The target is a PIN domain-containing protein with this sequence: MILEHYVLDTATLLALGGHKQVSGLIHVAGRDPTVRLWVPIVCALEAERDRAGIVDYLGILDVLHTLDADYATVHAVAGLHCRGVPFGVGAAVHVTRPTLQRPDGALITTTDPHAYEGLNVPVMDLNQ

The starting nanobody, numbered sequentially along its chain, is: EVQLVESGGGLVQPGGSLRLSCAASGFTFSSRSMSWVRQAPGKGLEWIGRIVVLDYTDYNPSLQSLVTISRDNSKNTLYLQMNSLRAEDTATYYCARNAGARPYWFAYWGQGTTVTVSS

The two are predicted to dock like this:
Amino acid sequence: MILEHYVLDTATLLALGGHKQVSGLIHVAGRDPTVRLWVPIVCALEAERDRAGIVDYLGILDVLHTLDADYATVHAVAGLHCRGVPFGVGAAVHVTRPTLQRPDGALITTTDPHAYEGLNVPVMDLNQ
Amino acid sequence: EVQLVESGGGLVQPGGSLRLSCAASGFTFSSRSMSWVRQAPGKGLEWIGRIVVLDYTDYNPSLQSLVTISRDNSKNTLYLQMNSLRAEDTATYYCARNAGARPYWFAYWGQGTTVTVSS
């Protein structure tokens, strides 16, 4: 079974509960187990800072899979931060890289595609 | 078994339009990333574009004004609409199922359909 890996970034998490395309993505993942939705833990923390209760809400959405931040993640995110990239944006970019778990990488889904300008990663604009 | 069968190719005059079809079977079609790729005679593969989850599309920037990718999930069929065709669009056109969410890695390929743009 070949999985398709998608990332829900900070902006997408902040839109949970009310955004049609975000809800549509969650619905598709519930019907199709080959659609894998990842939440970088850095993005979850940023979203919680801005909208209390997000972490509890993530815990009840069983189609969402969290990604822990190891030292390599923190190092990469810190490097992007020095260039002015917010932590959550940097974490989402880091998840797109091929890994043993995700050999084909991942596609960022976002409600704020402008945050990724100049970072040379494709994004799926959920506001379209 | 995954099967992808392209159709709709043929001879078309310059300036014309053509819609290619790709019949898909053996997998859950509606949520899978699918691409169109072409190969002109004697040339390498050129990625045209893809359709991903929720039917979002992503195109090769050099072709995006000339092509439209869509699908009909009730017929398990992927489409490529091409407009304003030129001789350089002469190629074998393939539909492909992406191996993952990145645009250039393909798990399965069709046999291709040939488009010739000529007077």
């Amino acid at each position: 079974m070949i999985l398709e890996h998608y990332v829900l970034d900070t902006a997408t998490l902040l839109a949970l509960g009310g955004h049609k395309q975000v809800s549509g993505l969650i619905h598709v993942a519930g019907r199709d187990p080959t659609v894998r939705l990842w939440v970088p833990i850095v993005c979850a923390l940023e979203a919680e800072r801005d909208r209390a209760g997000i972490v509890d809400y993530l815990g009840i959405l069983d189609v969402l899979h969290t990604l822990d931040a190891d030292y390599a993640t923190v190092h990469a995110v810190a490097g992007l931060h020095c260039r002015g990239v917010p932590f959550g944006v940097g974490a989402a970019v880091h998840v797109t890289r091929p890994t043993l778990q995700r050999p084909d990488g991942a596609l960022i889904t976002t409600t704020d595609p402008h945050a990724y300008e100049g970072l040379n990663v494709p994004v799926m604009d959920l506001n379209q | 078994e995954v099967q992808l069968v392209e159709s709709g190719g043929g001879l078309v005059q310059p300036g014309g339009s053509l819609r290619l079809s790709c019949a898909a079977s053996g997998f859950t079609f509606s949520s899978r990333s699918m691409s169109w790729v072409r190969q002109a005679p004697g040339k390498g593969l050129e990625w045209i574009g893809r359709i991903v989850v929720l039917d979002y599309t992503d195109y090769n920037p050099s072709l995006q004004s000339l092509v439209t990718i869509s699908r009909d999930n009730s017929k398990n069929t992927l489409y490529l609409q091409m407009n304003s065709l030129r001789a350089e669009d002469t190629a074998t056109y393939y539909c492909a199922r992406n191996a993952g969410a990145r645009p250039y890695w393909f798990a399965y390929w069709g046999q291709g359909t040939t488009v010739t743009v000529s007077s």

Every structure and binding outcome described here comes from computational prediction, not from measurement.

The first trial puts leucine in place of the binder's Arg50, a CDR2 residue that only grazes target Leu107 and Pro122. With leucine introduced, predicted affinity falls sharply. No reliable bound arrangement emerges, and arginine's slight contacts do not explain so large a loss. The starting design remains the parent, the best design so far and the basis for the next trial.

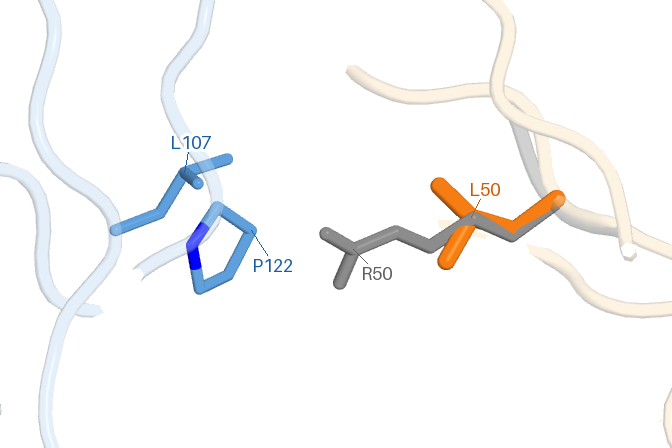
Leucine in place of Arg50, overlaid on the parent's pose near target Leu107 and Pro122, with the old side chain gray, the new orange and target residues blue. In every panel, a dashed line is a polar contact in that particular model; a bond that most other predictions lack is treated as absent in the text.

Next come valine in place of Leu54, which rests against target Gly24, Leu25 and Met124, and lysine in place of CDR3's Arg97, which brushes target Ile2. The variant is predicted to be about as good a binder as the parent, which is retained. Val54 meets the same patch only lightly and Lys97 makes no lasting contact, suggesting that a shorter hydrophobic residue suffices at 54.

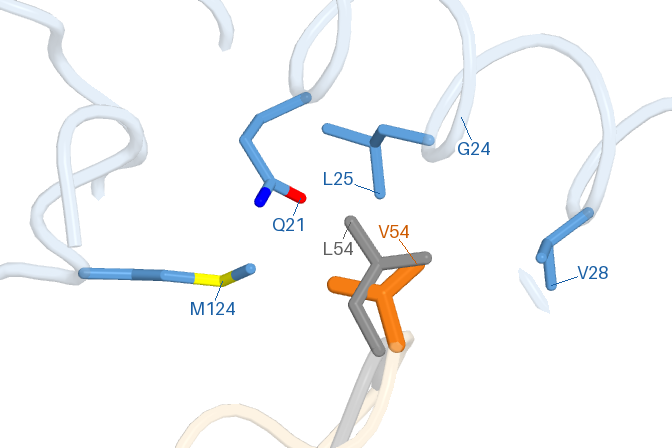
Valine in place of Leu54, beside target Gly24, Leu25, Val28 and Met124.

Serine in place of Leu54 is then paired with tyrosine in place of CDR1's Arg32, which forms a salt bridge with target Glu4 and hydrogen bonds to Thr34 and the Ile2 backbone. This variant's modelled binding is far weaker than the parent's, and it cannot be placed with confidence. Lost hydrophobic packing at 54 or a bulky ring at 32 could be responsible.

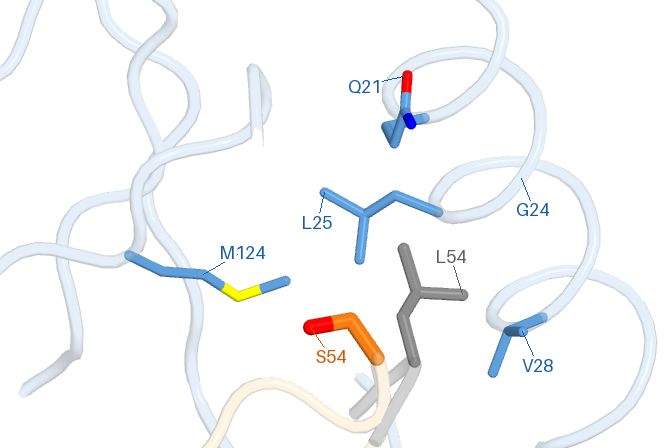
Serine in place of Leu54, overlaid on the parent's pose near target Gly24, Leu25 and Met124.

The binder's Val52 lies against target Leu107. Introducing threonine in its place greatly lowers predicted affinity and leaves the pose uncertain. Threonine has nearly valine's shape, so the likely cost is a hydroxyl in a nonpolar contact.

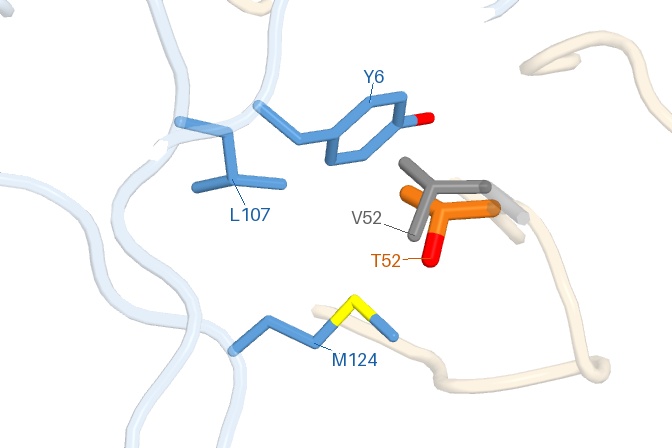
Threonine in place of Val52, near target Tyr6, Leu107 and Met124.

Another CDR2 trial combines isoleucine in place of Val53 with glutamine in place of Tyr56. Val53 touches target Tyr6, Leu25, Val28 and Met124, while Tyr56 lies along target residues 124 to 128, hydrogen bonding to their backbone. The pair appears to have little effect on predicted binding and is not kept. Ile53 additionally reaches target Val35, and Gln56 retains the contact with target Met124 and the bond to Asp125, so tyrosine's other contacts may be dispensable or compensated.

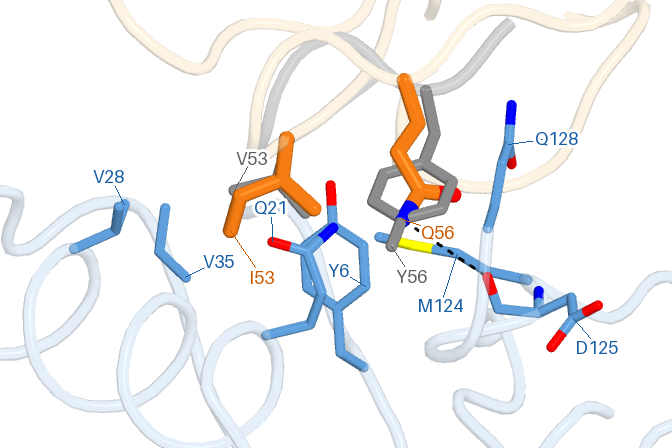
Isoleucine in place of Val53 and glutamine in place of Tyr56, with target Tyr6, Val35, Met124 and Asp125.

In CDR1, Ser33 hydrogen bonds to target Glu4 through both backbone and side chain. With histidine in its place, computed affinity drops steeply, and no dependable complex is found. The ring probably cannot fit where the small hydroxyl sits.

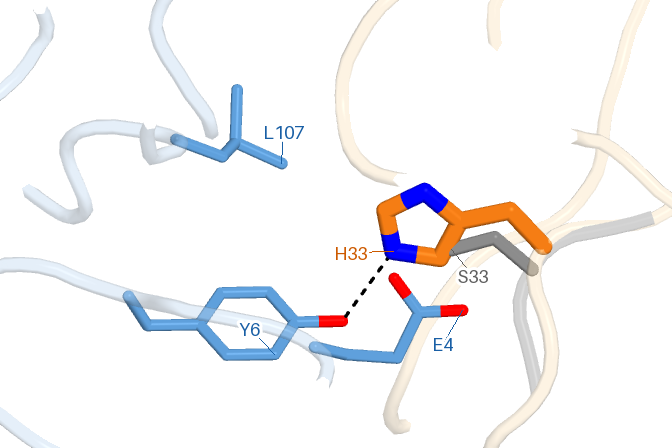
Histidine in place of Ser33, near target Glu4, Tyr6 and Leu107.

Leucine in place of Val53 revisits the target's hydrophobic patch around Tyr6. This variant is expected to bind about as well as the parent, which stays. Leucine touches target Tyr6, Val28 and Val35 but loses Leu25, Met124 and the backbone hydrogen bond to Tyr6. The patch seems to accept several aliphatic shapes.

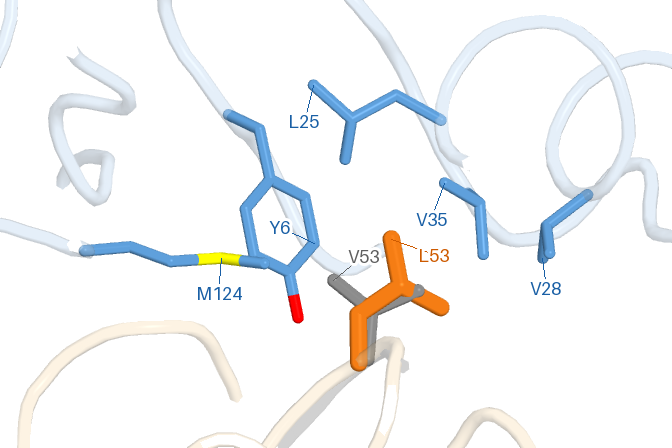
Leucine in place of Val53, among target Tyr6, Leu25, Val28, Val35 and Met124.

Phenylalanine in place of Tyr108 removes a hydroxyl from a CDR3 residue that skims target Ile2. Predicted binding is on par with the parent's, and the substitution is set aside. Phe108 holds no steady contact, so the hydroxyl probably contributes little here.

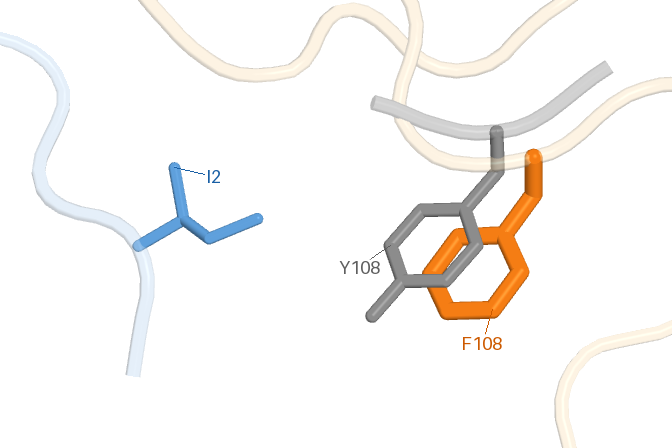
Phenylalanine in place of Tyr108, near target Ile2.

Tyrosine in place of Leu54 changes the residue facing the target helix at Gly24 and Leu25. Introducing it lowers predicted affinity severely, with no trustworthy pose. Since valine is tolerated, this spot may suit modest aliphatic groups but not a long, polar-tipped ring.

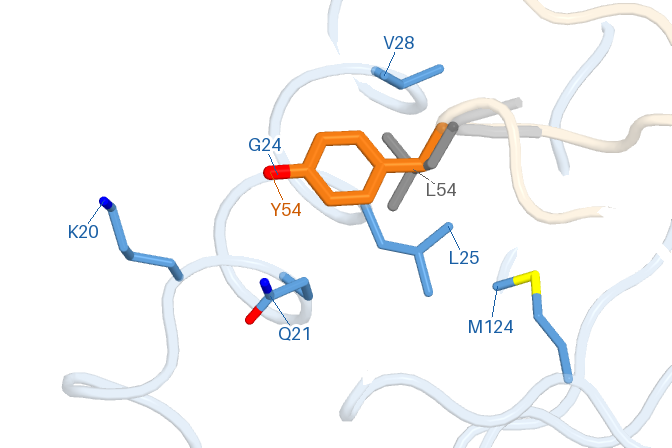
Tyrosine in place of Leu54, beside target Gln21, Gly24, Leu25 and Met124.

In CDR3, valine in place of Ala101 comes with asparagine in place of Arg102. The alanine touches target Ala106 and Leu107, and the arginine leans on target Pro98 and Asp104. Together the substitutions appear to improve predicted binding greatly, and this variant becomes the parent. Val101 keeps alanine's contacts, adds target Glu4 and Tyr6, and bonds through its backbone to target Asp104, which Asn102 only brushes. Fuller packing is a plausible reason, though neither substitution can be credited alone.

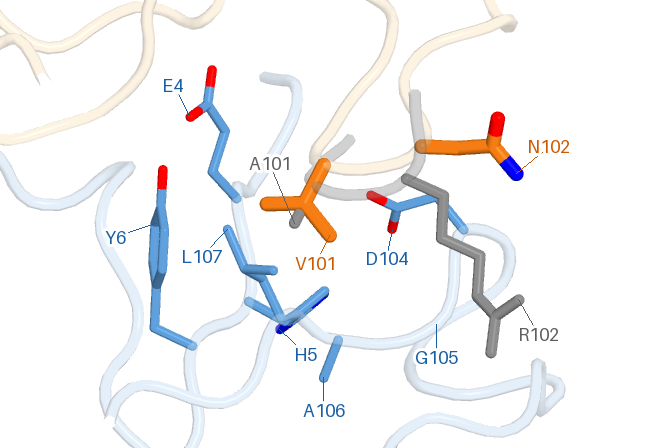
Valine in place of Ala101 and asparagine in place of Arg102, with target Glu4, Tyr6, Asp104, Ala106 and Leu107.

Glutamine in place of Asn102 lengthens the side chain that grazes target Asp104. With it introduced, modelled affinity falls. Gln102 lies against that aspartate and hydrogen bonds to its backbone, so the contacts do not explain the decline. Asparagine stays.

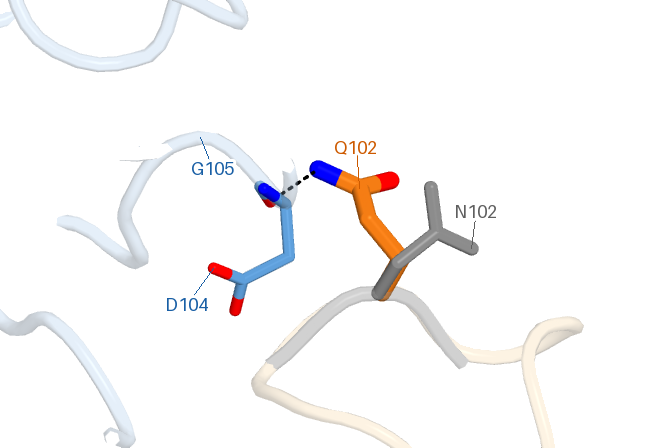
Glutamine in place of Asn102, beside target Asp104 and Gly105.

Asparagine in place of Ser33, the partner of target Glu4, is tried with arginine in place of Asn102, beside target Asp104. The variant is predicted to be a worse binder than the parent. Arg102 regains its earlier contacts, while Asn33 keeps only the backbone bond to Glu4. Losing serine's hydroxyl may matter, but either substitution could contribute.

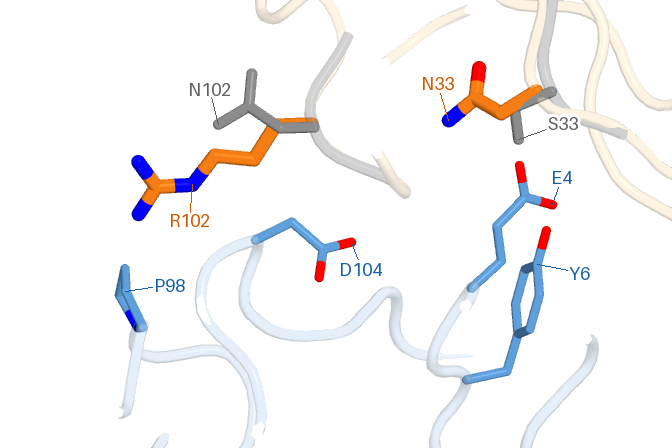
Asparagine in place of Ser33 and arginine in place of Asn102, with target Glu4, Tyr6, Pro98 and Asp104.

Arginine in place of Ser33 sets a positive charge where serine bonds to target Glu4. This variant's computed binding is far weaker than the parent's. Arg33 nevertheless makes a salt bridge with Glu4 and hydrogen bonds to target Tyr6 and the His5 backbone. These contacts do not account for the loss, although crowding would fit all the replacements tried here.

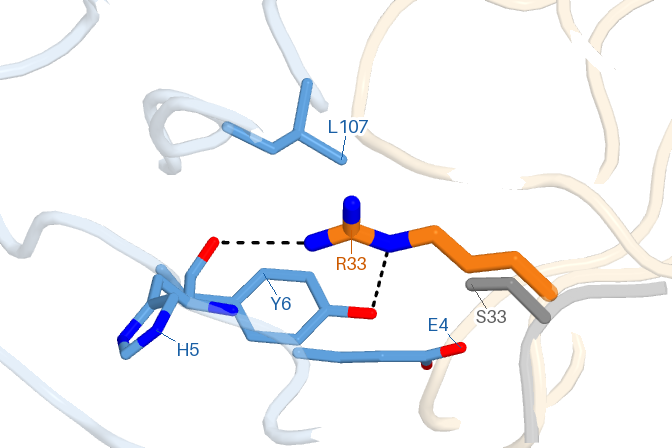
Arginine in place of Ser33, among target Glu4, His5, Tyr6 and Leu107.

CDR3's Trp105 rests on target Pro103 and Asp104. Introducing asparagine in its place raises predicted affinity, giving a new parent. Asn105 hydrogen bonds to Asp104, as do the backbones of binder Gly100 and Asn102. The smaller polar residue may let the loop settle around the aspartate.

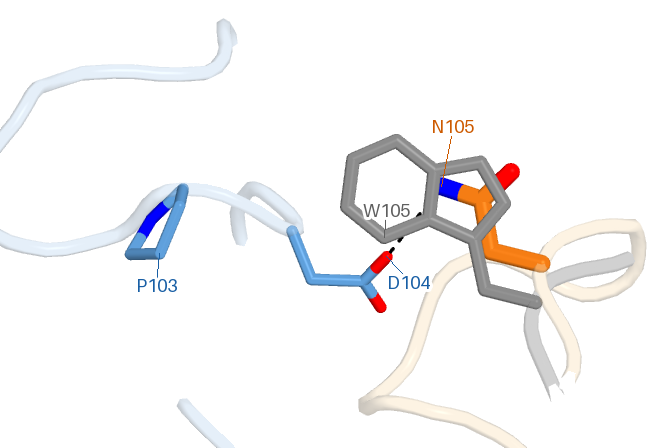
Asparagine in place of Trp105, beside target Pro103 and Asp104.

Alanine in place of Arg32 replaces a side chain that pairs with target Glu4 and bonds to the backbone of target Ile2. The substitution appears to improve predicted binding and is carried forward. Ala32 hardly reaches Glu4, but binder Arg97 now forms a salt bridge with it and lies against Ile2. One arginine seems to make way for another that is better placed.

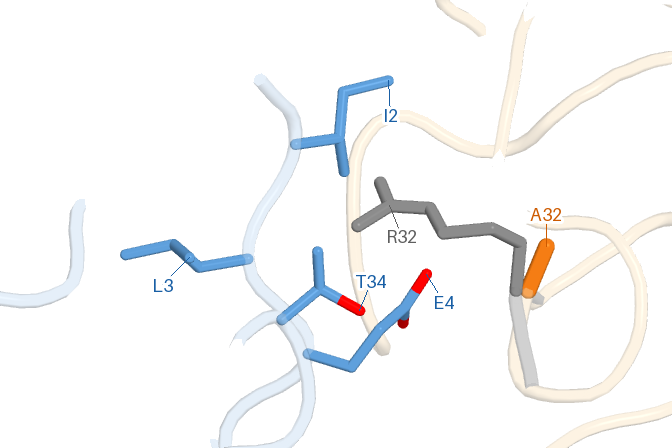
Alanine in place of Arg32, near target Ile2, Leu3, Glu4 and Thr34.

The best design overall carries Ala32, Val101, Asn102 and Asn105, and is predicted to bind far better than the start, with a confidently modelled interface: EVQLVESGGGLVQPGGSLRLSCAASGFTFSSASMSWVRQAPGKGLEWIGRIVVLDYTDYNPSLQSLVTISRDNSKNTLYLQMNSLRAEDTATYYCARNAGVNPYNFAYWGQGTTVTVSS

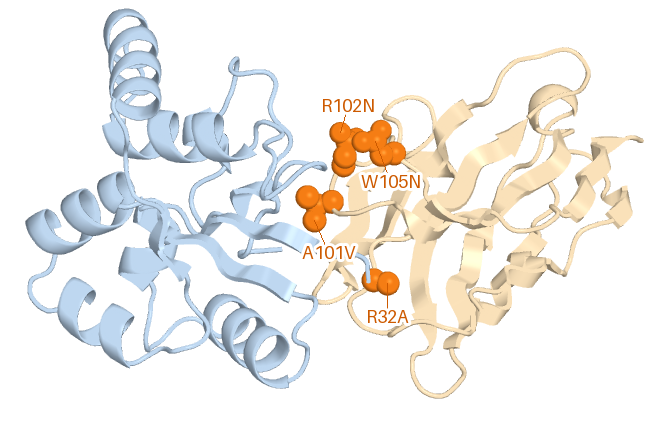
The whole final complex, with the target pale blue, the binder pale orange and side chains that differ from the start as orange spheres.

The predictions favor a binder that covers the target's hydrophobic surface around Tyr6, Leu25, Leu107 and Met124 with aliphatic side chains: valine at 52, valine, isoleucine or leucine at 53, and leucine or valine at 54. Binder Tyr56 follows the target backbone nearby, though glutamine is tolerated alongside Ile53. In CDR3, they favor Val101 together with Asn102, plus Asn105, so that the loop surrounds target Asp104 with hydrogen bonds. Target Glu4 is best served by binder Ser33 and Arg97, with a small residue at 32.

They disfavor larger residues at binder position 33, threonine at 52, tyrosine at 54, glutamine at 102 and leucine in place of Arg50. Extra contacts alone do not guarantee better predicted binding.